# A nanobody at the helical face of a MerR-type protein

A tyrosine projects from one helix of the target, an HTH merR-type domain-containing protein from Alphaproteobacteria, amid hydrophobic side chains bordered by arginines. The starting nanobody was modelled with its CDR3 loop against this tyrosine.

Target sequence: MKIGAVAEALGMPSSTIRYYERVGLIEPIGRVAGRREFDEQSILTLRFLKLAQSAGFALSEIRQLLNIGFGEERQNNDWLVFLQNKRIAVKAQMEDLRHMDEMLKKFEGCNCATLSECMSGSSVK

Starting nanobody: QVQLQESGGGLVQAGGSLRLSCAASGGIDSIYMMAWFRQAPGKAREFAAGILYDDGRTDYEDSVKGRFTISRDNAKNTMYLQMNSLKPEDTAVYYCAAIDPNSKNIDDFEASFNYWGKGTQVTVSS

The two are predicted to dock like this:
């Protein structure tokens, strides 16, 4: 698939895909008539990148997950600690989103004139 | 805190060569990628060349590919841009820039660069 079709299918700008290439997060399989070509594995990688971005992963963490992979020292303690720490961070984000959903439910039932009035009767963590 | 200082700019005739240098200080562990950007008068700043710090992989804008070579010297924490076969359209202020490995801004390439030098002028006369 060409970069324009990949961008449309994934709902991300072509400039973002070119950025990922430049910072070493993705490589096209080659060029056809000077245009970048991407395969199914590249598309799966881009979906992971979109998810990792939304989860607040740092650039180096994403590259580590993509480049070192699961083959060489997968069982070493540092790799497992890295994964555990990222899971903890993701779970904290899930809890924040849960709290926001609860607040929005309160706002649906609130007969308040301002946001401050709706929030004054709730516990915010 | 990474600090970047460019040097090596100047005036050169078309067809000539220059070598730009960018010295990095204040934390080598805080660099994911270094790059050269350039801004011609009245134009937007654009990427010219970049190098990844972990494996040394390089990338070049099409207009400079084959003429410019980016490299680095780990012992001196210095990045270089060797510019050959210079053309008048290469006239610009050249900026050294770096990406922090902890950056989470992965939507805009130029905006992902956390550290910028002050720039060095390159002028290519016809």
């Amino acid at each position: 698939m060409k970069i324009g079709a990949v961008a449309e299918a994934l709902g991300m700008p072509s400039s973002t895909i070119r950025y990922y290439e430049r910072v070493g997060l993705i490589e096209p399989i080659g060029r056809v008539a000077g245009r970048r070509e991407f395969d199914e594995q590249s598309i799966l990688t881009l979906r992971f990148l979109k998810l990792a971005q939304s989860a607040g992963f740092a650039l180096s963490e994403i590259r580590q997950l993509l480049n070192i992979g699961f083959g060489e020292e997968r069982q070493n303690n540092d790799w497992l600690v890295f994964l555990q720490n990222k899971r903890i961070a993701v779970k904290a984000q899930m809890e924040d989103l849960r709290h926001m959903d609860e607040m929005l439910k309160k706002f649906e039932g609130c007969n308040c004139a301002t946001l401050s009035e709706c929030m004054s009767g709730s516990s915010v963590k | 805190q990474v600090q970047l200082q460019e040097s090596g700019g100047g005036l050169v005739q078309a067809g000539g060569s220059l070598r730009l240098s960018c010295a990095a200080s204040g934390g080598i562990d805080s660099i994911y990628m270094m790059a050269w950007f350039r801004q011609a008068p009245g134009k937007a700043r654009e990427f010219a060349a970049g190098i990844l710090y972990d494996d040394g992989r390089t990338d070049y804008e099409d207009s400079v590919k084959g003429r410019f070579t980016i490299s680095r010297d780990n012992a001196k924490n210095t990045m270089y841009l060797q510019m050959n076969s210079l053309k008048p359209e290469d006239t610009a202020v050249y900026y050294c820039a770096a990406i922090d490995p902890n950056s989470k801004n992965i939507d805009d390439f130029e905006a992902s660069f956390n550290y910028w030098g002050k720039g060095t002028q390159v002028t290519v006369s016809s």

All structures and outcomes here were computed, and none was checked by experiment. Numbering runs sequentially along each chain rather than by an antibody scheme. Edits always refer to the binder. Each design carried two edits and was compared with the reference, the best design up to that point.

## The hydrophobic patch and its rim

Y32W in CDR1 with I106L in CDR3 left computed binding about level, and neither was kept. Trp32 preserved the hydrogen bond to the target's Val23 backbone but traded packing on target Val23 and Ser60 for Leu25. Leu106 still met target Gln53 and Leu59, without the isoleucine's contact with Tyr19 and Tyr20.

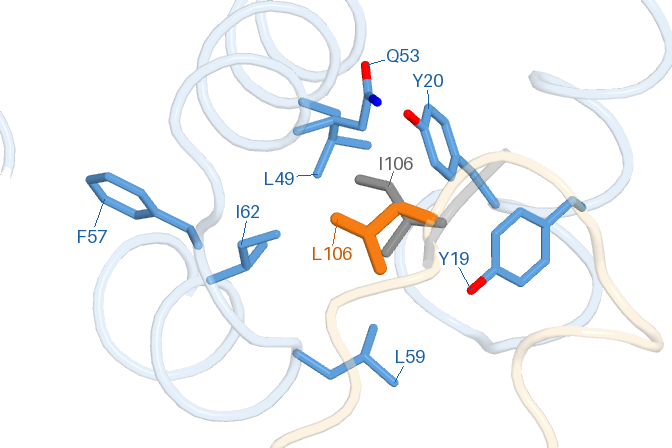
I106L near target Tyr19, Tyr20, Gln53 and Leu59, with the old side chain gray, the new one orange and target residues blue. Throughout, dashed lines are the polar contacts of just the one model drawn; the description keeps to bonds found in a majority of the models.

I99W and K104W, both in CDR3, were predicted to destabilize the complex. Ile99 had grazed target Val23 and Leu59, while Lys104 had lain against Gly56 and Ala58. No reliable binding geometry emerged, so crowding by the bulky indoles remained a conjecture.

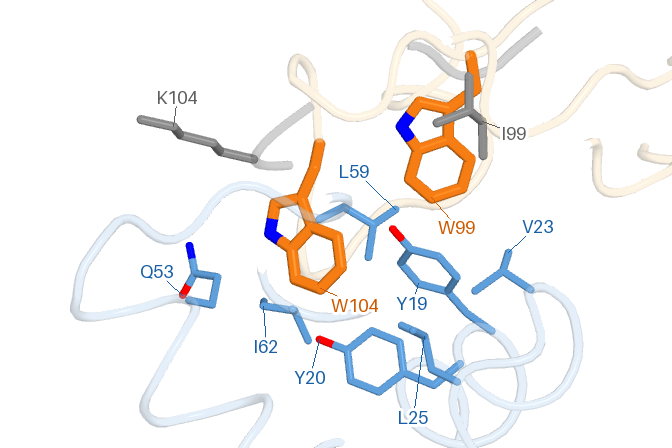
K104W and I99W with target Tyr19, Val23, Gln53 and Leu59.

With M33Y in CDR1 and R57N in CDR2, computed binding hardly moved. Tyr33 added target Arg22 to the methionine's contact with Val23, whereas Asn57 gave up the salt bridge to target Glu27. Gain and loss may have cancelled.

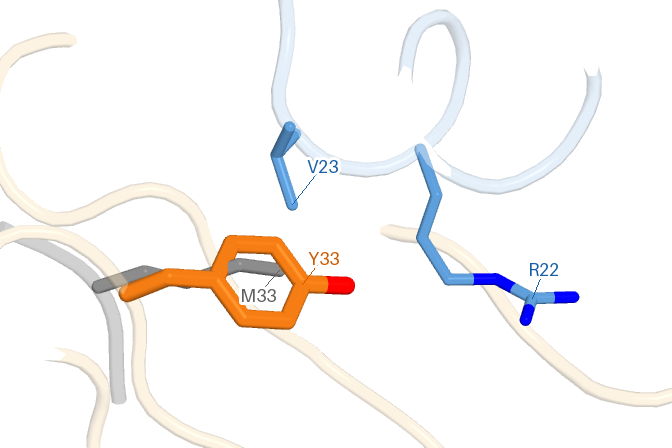
M33Y beside target Arg22 and Val23.

R57H with the CDR3 edit P101F also made little predicted difference. His57 only brushed target Glu27, again losing the salt bridge. Phe101 packed against target Ser60 but retained only part of the proline's backbone hydrogen bonding to it.

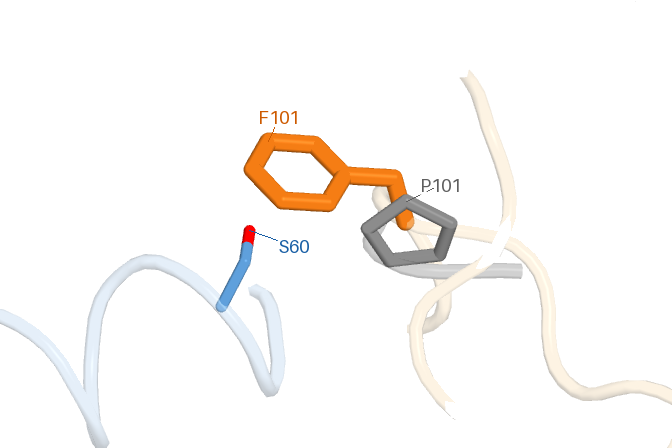
P101F beside target Ser60.

Computed binding went down with Y32F and the CDR3 edit F109R, and the complex could not be placed with confidence. Phenylalanine lacks the hydroxyl that presumably bonded to the target's Val23 backbone. Arginine put a positive charge where Phe109 had covered target Tyr19, Arg22 and Val23. Either could have been responsible.

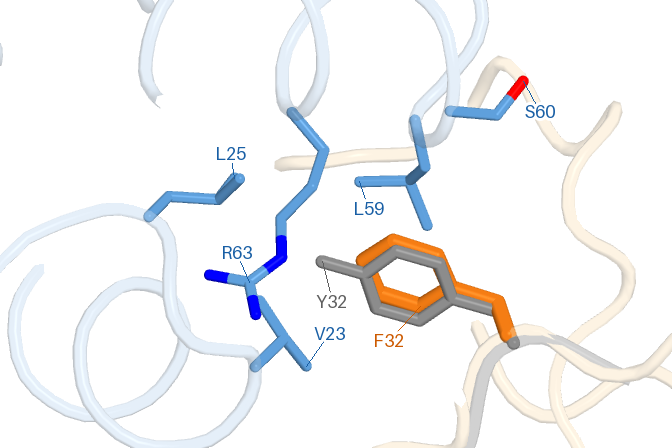
Y32F among target Val23, Leu25, Leu59, Ser60 and Arg63.

## Around target Leu59, Ser60 and Arg63

D54F in CDR2 and S103T in CDR3 were predicted to stabilize the complex, and this design became the reference. Phe54 still packed on target Arg63, although the salt bridges from binder Asp54 and Asp55 disappeared. Thr103 kept its backbone bond to target Leu59 and added packing there, plausibly through its extra methyl group. Binder Pro101 also gained a backbone bond to that leucine. Nonpolar contact may have outweighed the lost charge pairs.

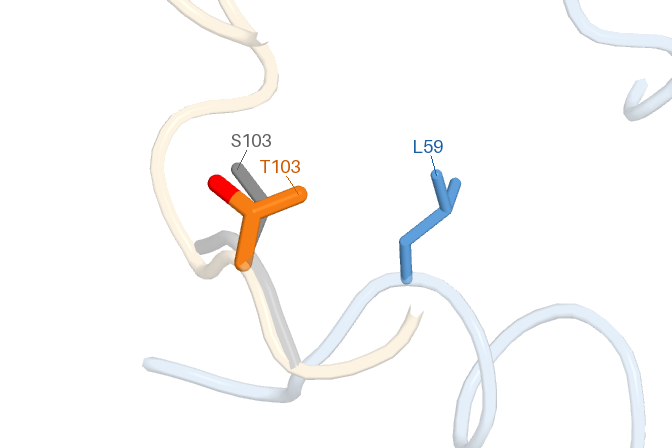
S103T beside target Leu59.

P101S with K104E lowered computed binding. Ser101 held on to target Ser60 but lost the backbone bond to Leu59. Glu104 packed on target Gly56 and Ala58 just as lysine had, so the contacts did not reveal whether reversing the charge mattered.

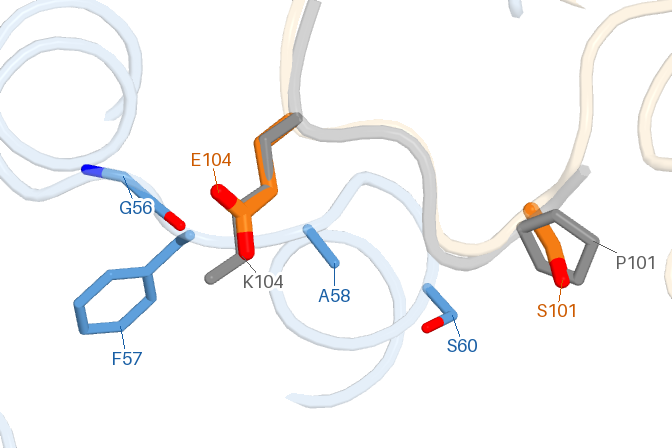
P101S and K104E with target Gly56, Phe57, Ala58 and Ser60.

Y32Q and the CDR2 edit D59K were predicted to destabilize the complex. Gln32 hydrogen-bonded to target Arg63 but abandoned Val23. Lys59 exchanged the salt bridge with target Arg22 for one with Glu27 and a bond to the Glu21 backbone. The new polar links apparently did not compensate, and CDR3 also lost contacts with target Gly56 and Leu59.

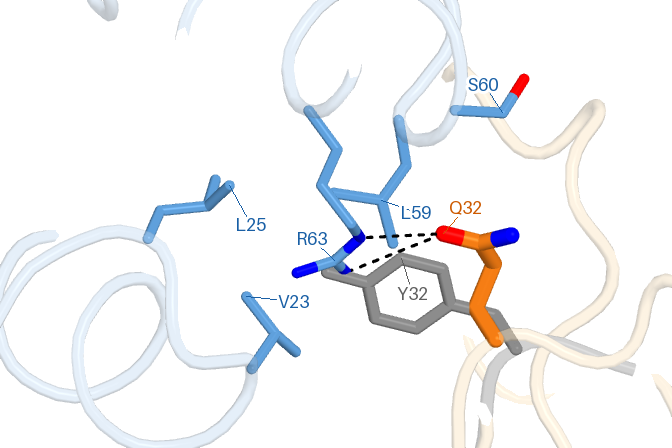
Y32Q among target Val23, Leu25, Leu59, Ser60 and Arg63.

## CDR3 between target Tyr19 and Ser60

R57T with F109W had no clear effect on computed binding, and the reference stood. Thr57 made no lasting contact, further suggesting that the bridge to target Glu27 was dispensable. Trp109 still covered target Tyr19 and Arg22, though not Val23, so a larger aromatic ring appeared acceptable.

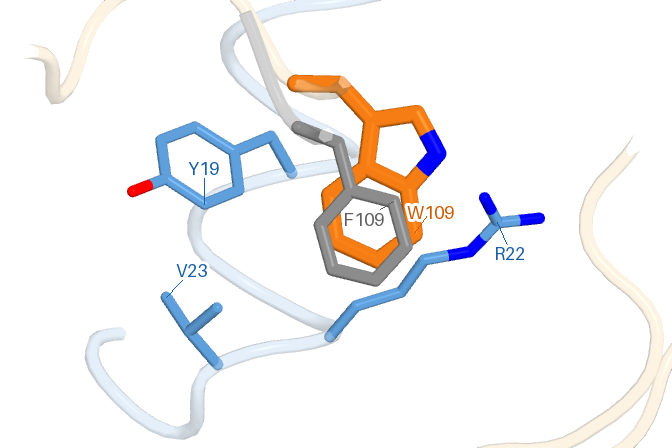
F109W against target Tyr19, Arg22 and Val23.

Computed binding fell with P101H and T103Y. His101 added packing and a side-chain hydrogen bond at target Ser60 but lost the backbone bond to Leu59. Tyr103 kept its own backbone bond to that leucine without packing on it, perhaps because the ring could not sit where threonine had.

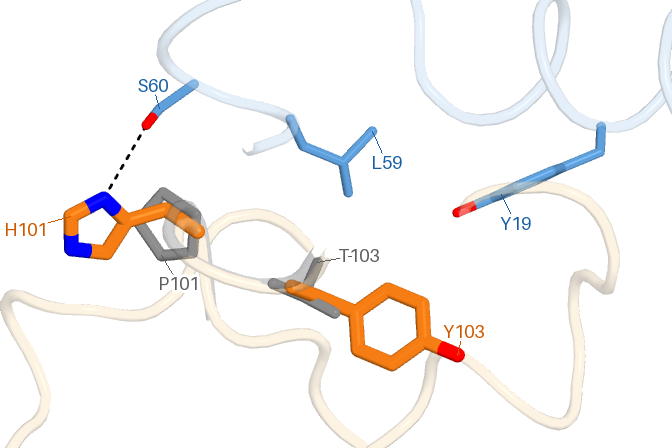
P101H and T103Y with target Tyr19, Leu59 and Ser60.

P101A with I106L raised computed binding, giving a new reference. Ala101 retained the backbone bonds to target Ser60, though not to Leu59. Leu106 packed on target Tyr19, Gln53 and Leu59 but left Tyr20, and binder Ser112 gained packing on target Tyr19. These shifts did not readily explain the gain, and I106L had brought none when paired with Y32W.

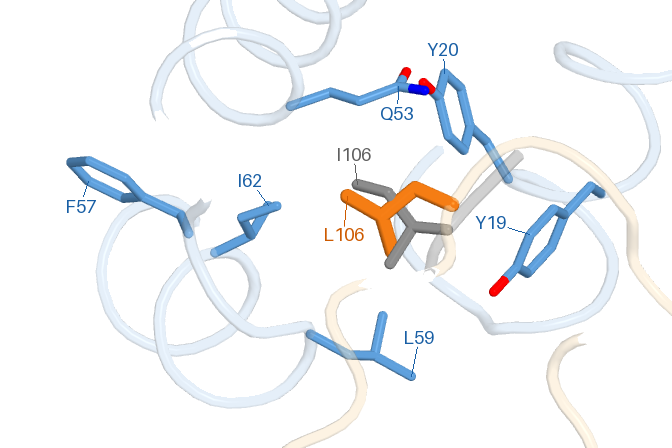
I106L among target Tyr19, Tyr20, Gln53, Phe57, Leu59 and Ile62.

The CDR2 edit L52R, together with L106P, was predicted to destabilize the complex. Arg52 stayed on target Val23 and additionally reached Gly24 and the Glu21 backbone. Pro106 only skimmed target Tyr19 and Gln53, and neighbouring binder residues lost hydrogen bonds. A short, rigid proline probably filled the hydrophobic patch poorly and distorted the loop.

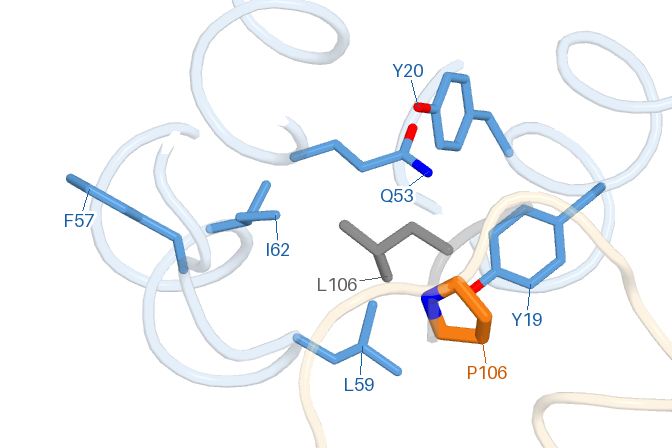
L106P among target Tyr19, Tyr20, Gln53, Phe57, Leu59 and Ile62.

## The Val23 helix and the Gly56–Ala58 loop

Y32R with A101P sent computed binding sharply down and left no dependable model of the complex. Proline had occupied position 101 in earlier references, so suspicion fell on Arg32. It replaced a ring packed against target Val23, Leu59 and Arg63 with a charge that Arg63 could repel.

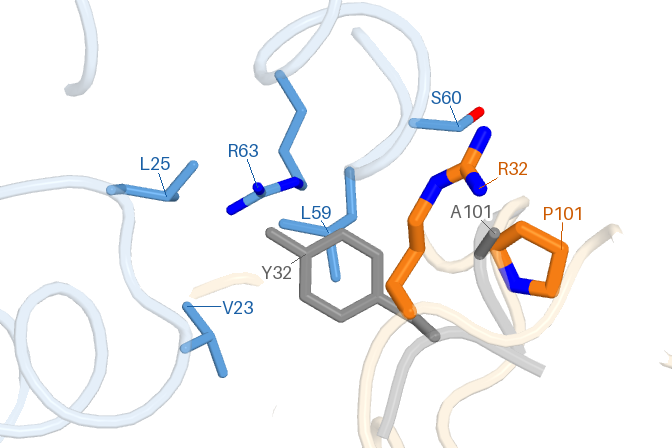
Y32R and A101P with target Val23, Leu25, Leu59, Ser60 and Arg63.

D108L and F109L in CDR3 reduced computed binding. Asp108 had been marginal to target Tyr19, and Leu108 found no stable partner. Leu109 kept target Tyr19 and Arg22 but missed Val23, while binder Asn105 lost its backbone bond to target Tyr19. Since tryptophan had also missed Val23 without evident penalty, the missing aromatic ring or the new hydrophobic group at 108 seemed likelier causes.

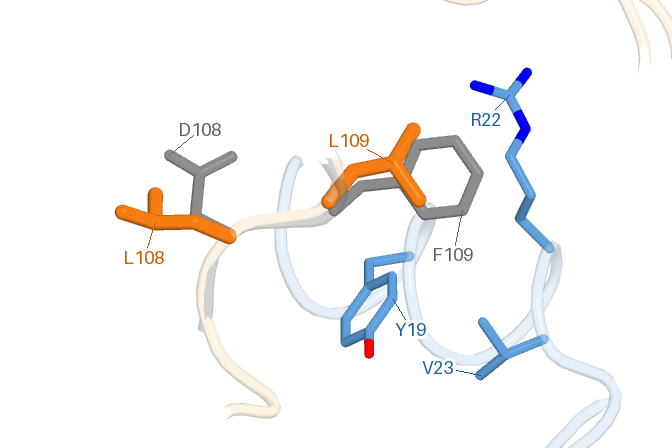
F109L and D108L with target Tyr19, Arg22 and Val23.

T103K with K104L was predicted to destabilize the complex. Lys103 lost both the backbone bond and the close packing at target Leu59. Leu104 touched target Gly56 but no longer bonded to it or reached Ala58. Binder Leu106 also parted from target Tyr19 and Gln53, suggesting that the loop had shifted.

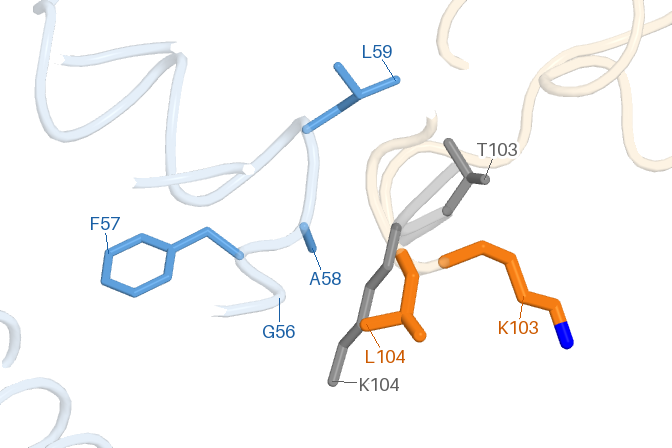
K104L and T103K with target Gly56, Phe57, Ala58 and Leu59.

Computed binding went up with Y53S in CDR2 and I99L, and this design became the reference. Neither side chain at binder position 53 made steady target contact. Leu99 packed on target Leu59, which isoleucine had only grazed. Hydrogen bonds appeared from binder Asn102, Leu106 and Asp107 to target Ser60, Tyr20 and Thr16, respectively. Leucine may have seated CDR3 better, although an indirect contribution from Ser53 could not be excluded.

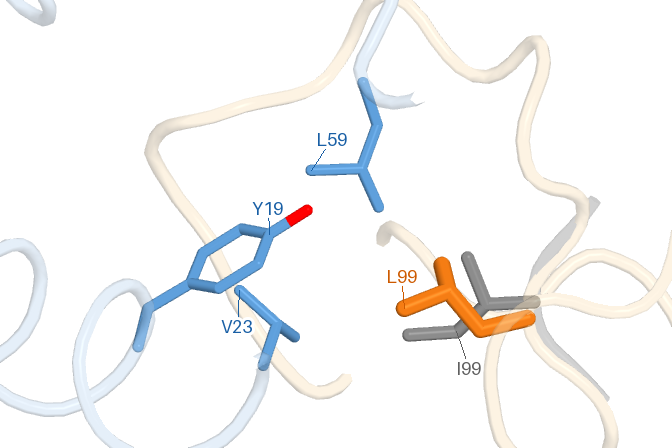
I99L near target Tyr19, Val23 and Leu59.

K104T and S112A, both in CDR3, left computed binding essentially unchanged and were not retained. Thr104 kept only target Ala58, while Ala112 packed on target Tyr19 without the serine's hydrogen bond. The lost bonds to target Gly56 and Tyr19 thus appeared to matter little, unless new packing of binder Leu106 on target Ile62 offset them.

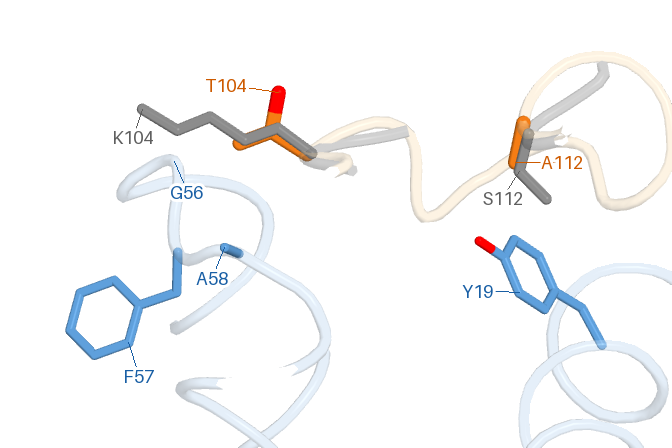
K104T and S112A with target Tyr19, Gly56, Phe57 and Ala58.

## The complete interface

The best design combined Y53S, D54F, I99L, P101A, S103T and I106L. Its computed binding was far above that of the starting nanobody, and the predicted interface was moderately confident.

Final nanobody: QVQLQESGGGLVQAGGSLRLSCAASGGIDSIYMMAWFRQAPGKAREFAAGILSFDGRTDYEDSVKGRFTISRDNAKNTMYLQMNSLKPEDTAVYYCAALDANTKNLDDFEASFNYWGKGTQVTVSS

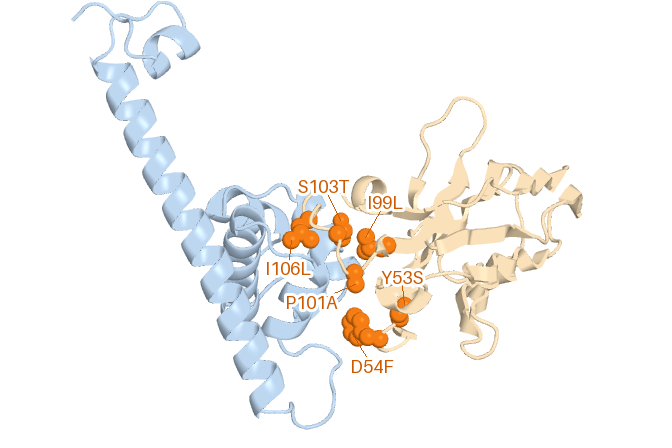
The final complex, with the target pale blue, the binder pale orange and side chains that differ from the start as orange spheres.

Because edits came in pairs, preferences at single positions remained inferences. The predictions favored nonpolar contact around target Leu59, supplied by binder Leu99, Thr103, Leu106 and Tyr32. That tyrosine also bonded to the target's Val23 backbone, and only a design with tryptophan in its place held level. They favored an aromatic ring at binder position 109 over target Tyr19 and Arg22, and Phe54 against target Arg63, Ile68 and Gly69.

The preferred CDR3 had a small alanine at 101 and a backbone that hydrogen-bonded to target Thr16, Tyr19, Tyr20, Leu59 and Ser60. Binder Asp59 and Glu61 paired with target Arg22, whereas binder Arg57 seemed replaceable. The predictions disfavored designs with arginine at binder positions 32 or 109, glutamine or phenylalanine at 32, long or bulky residues at 103, proline at 106, or tryptophans at both 99 and 104.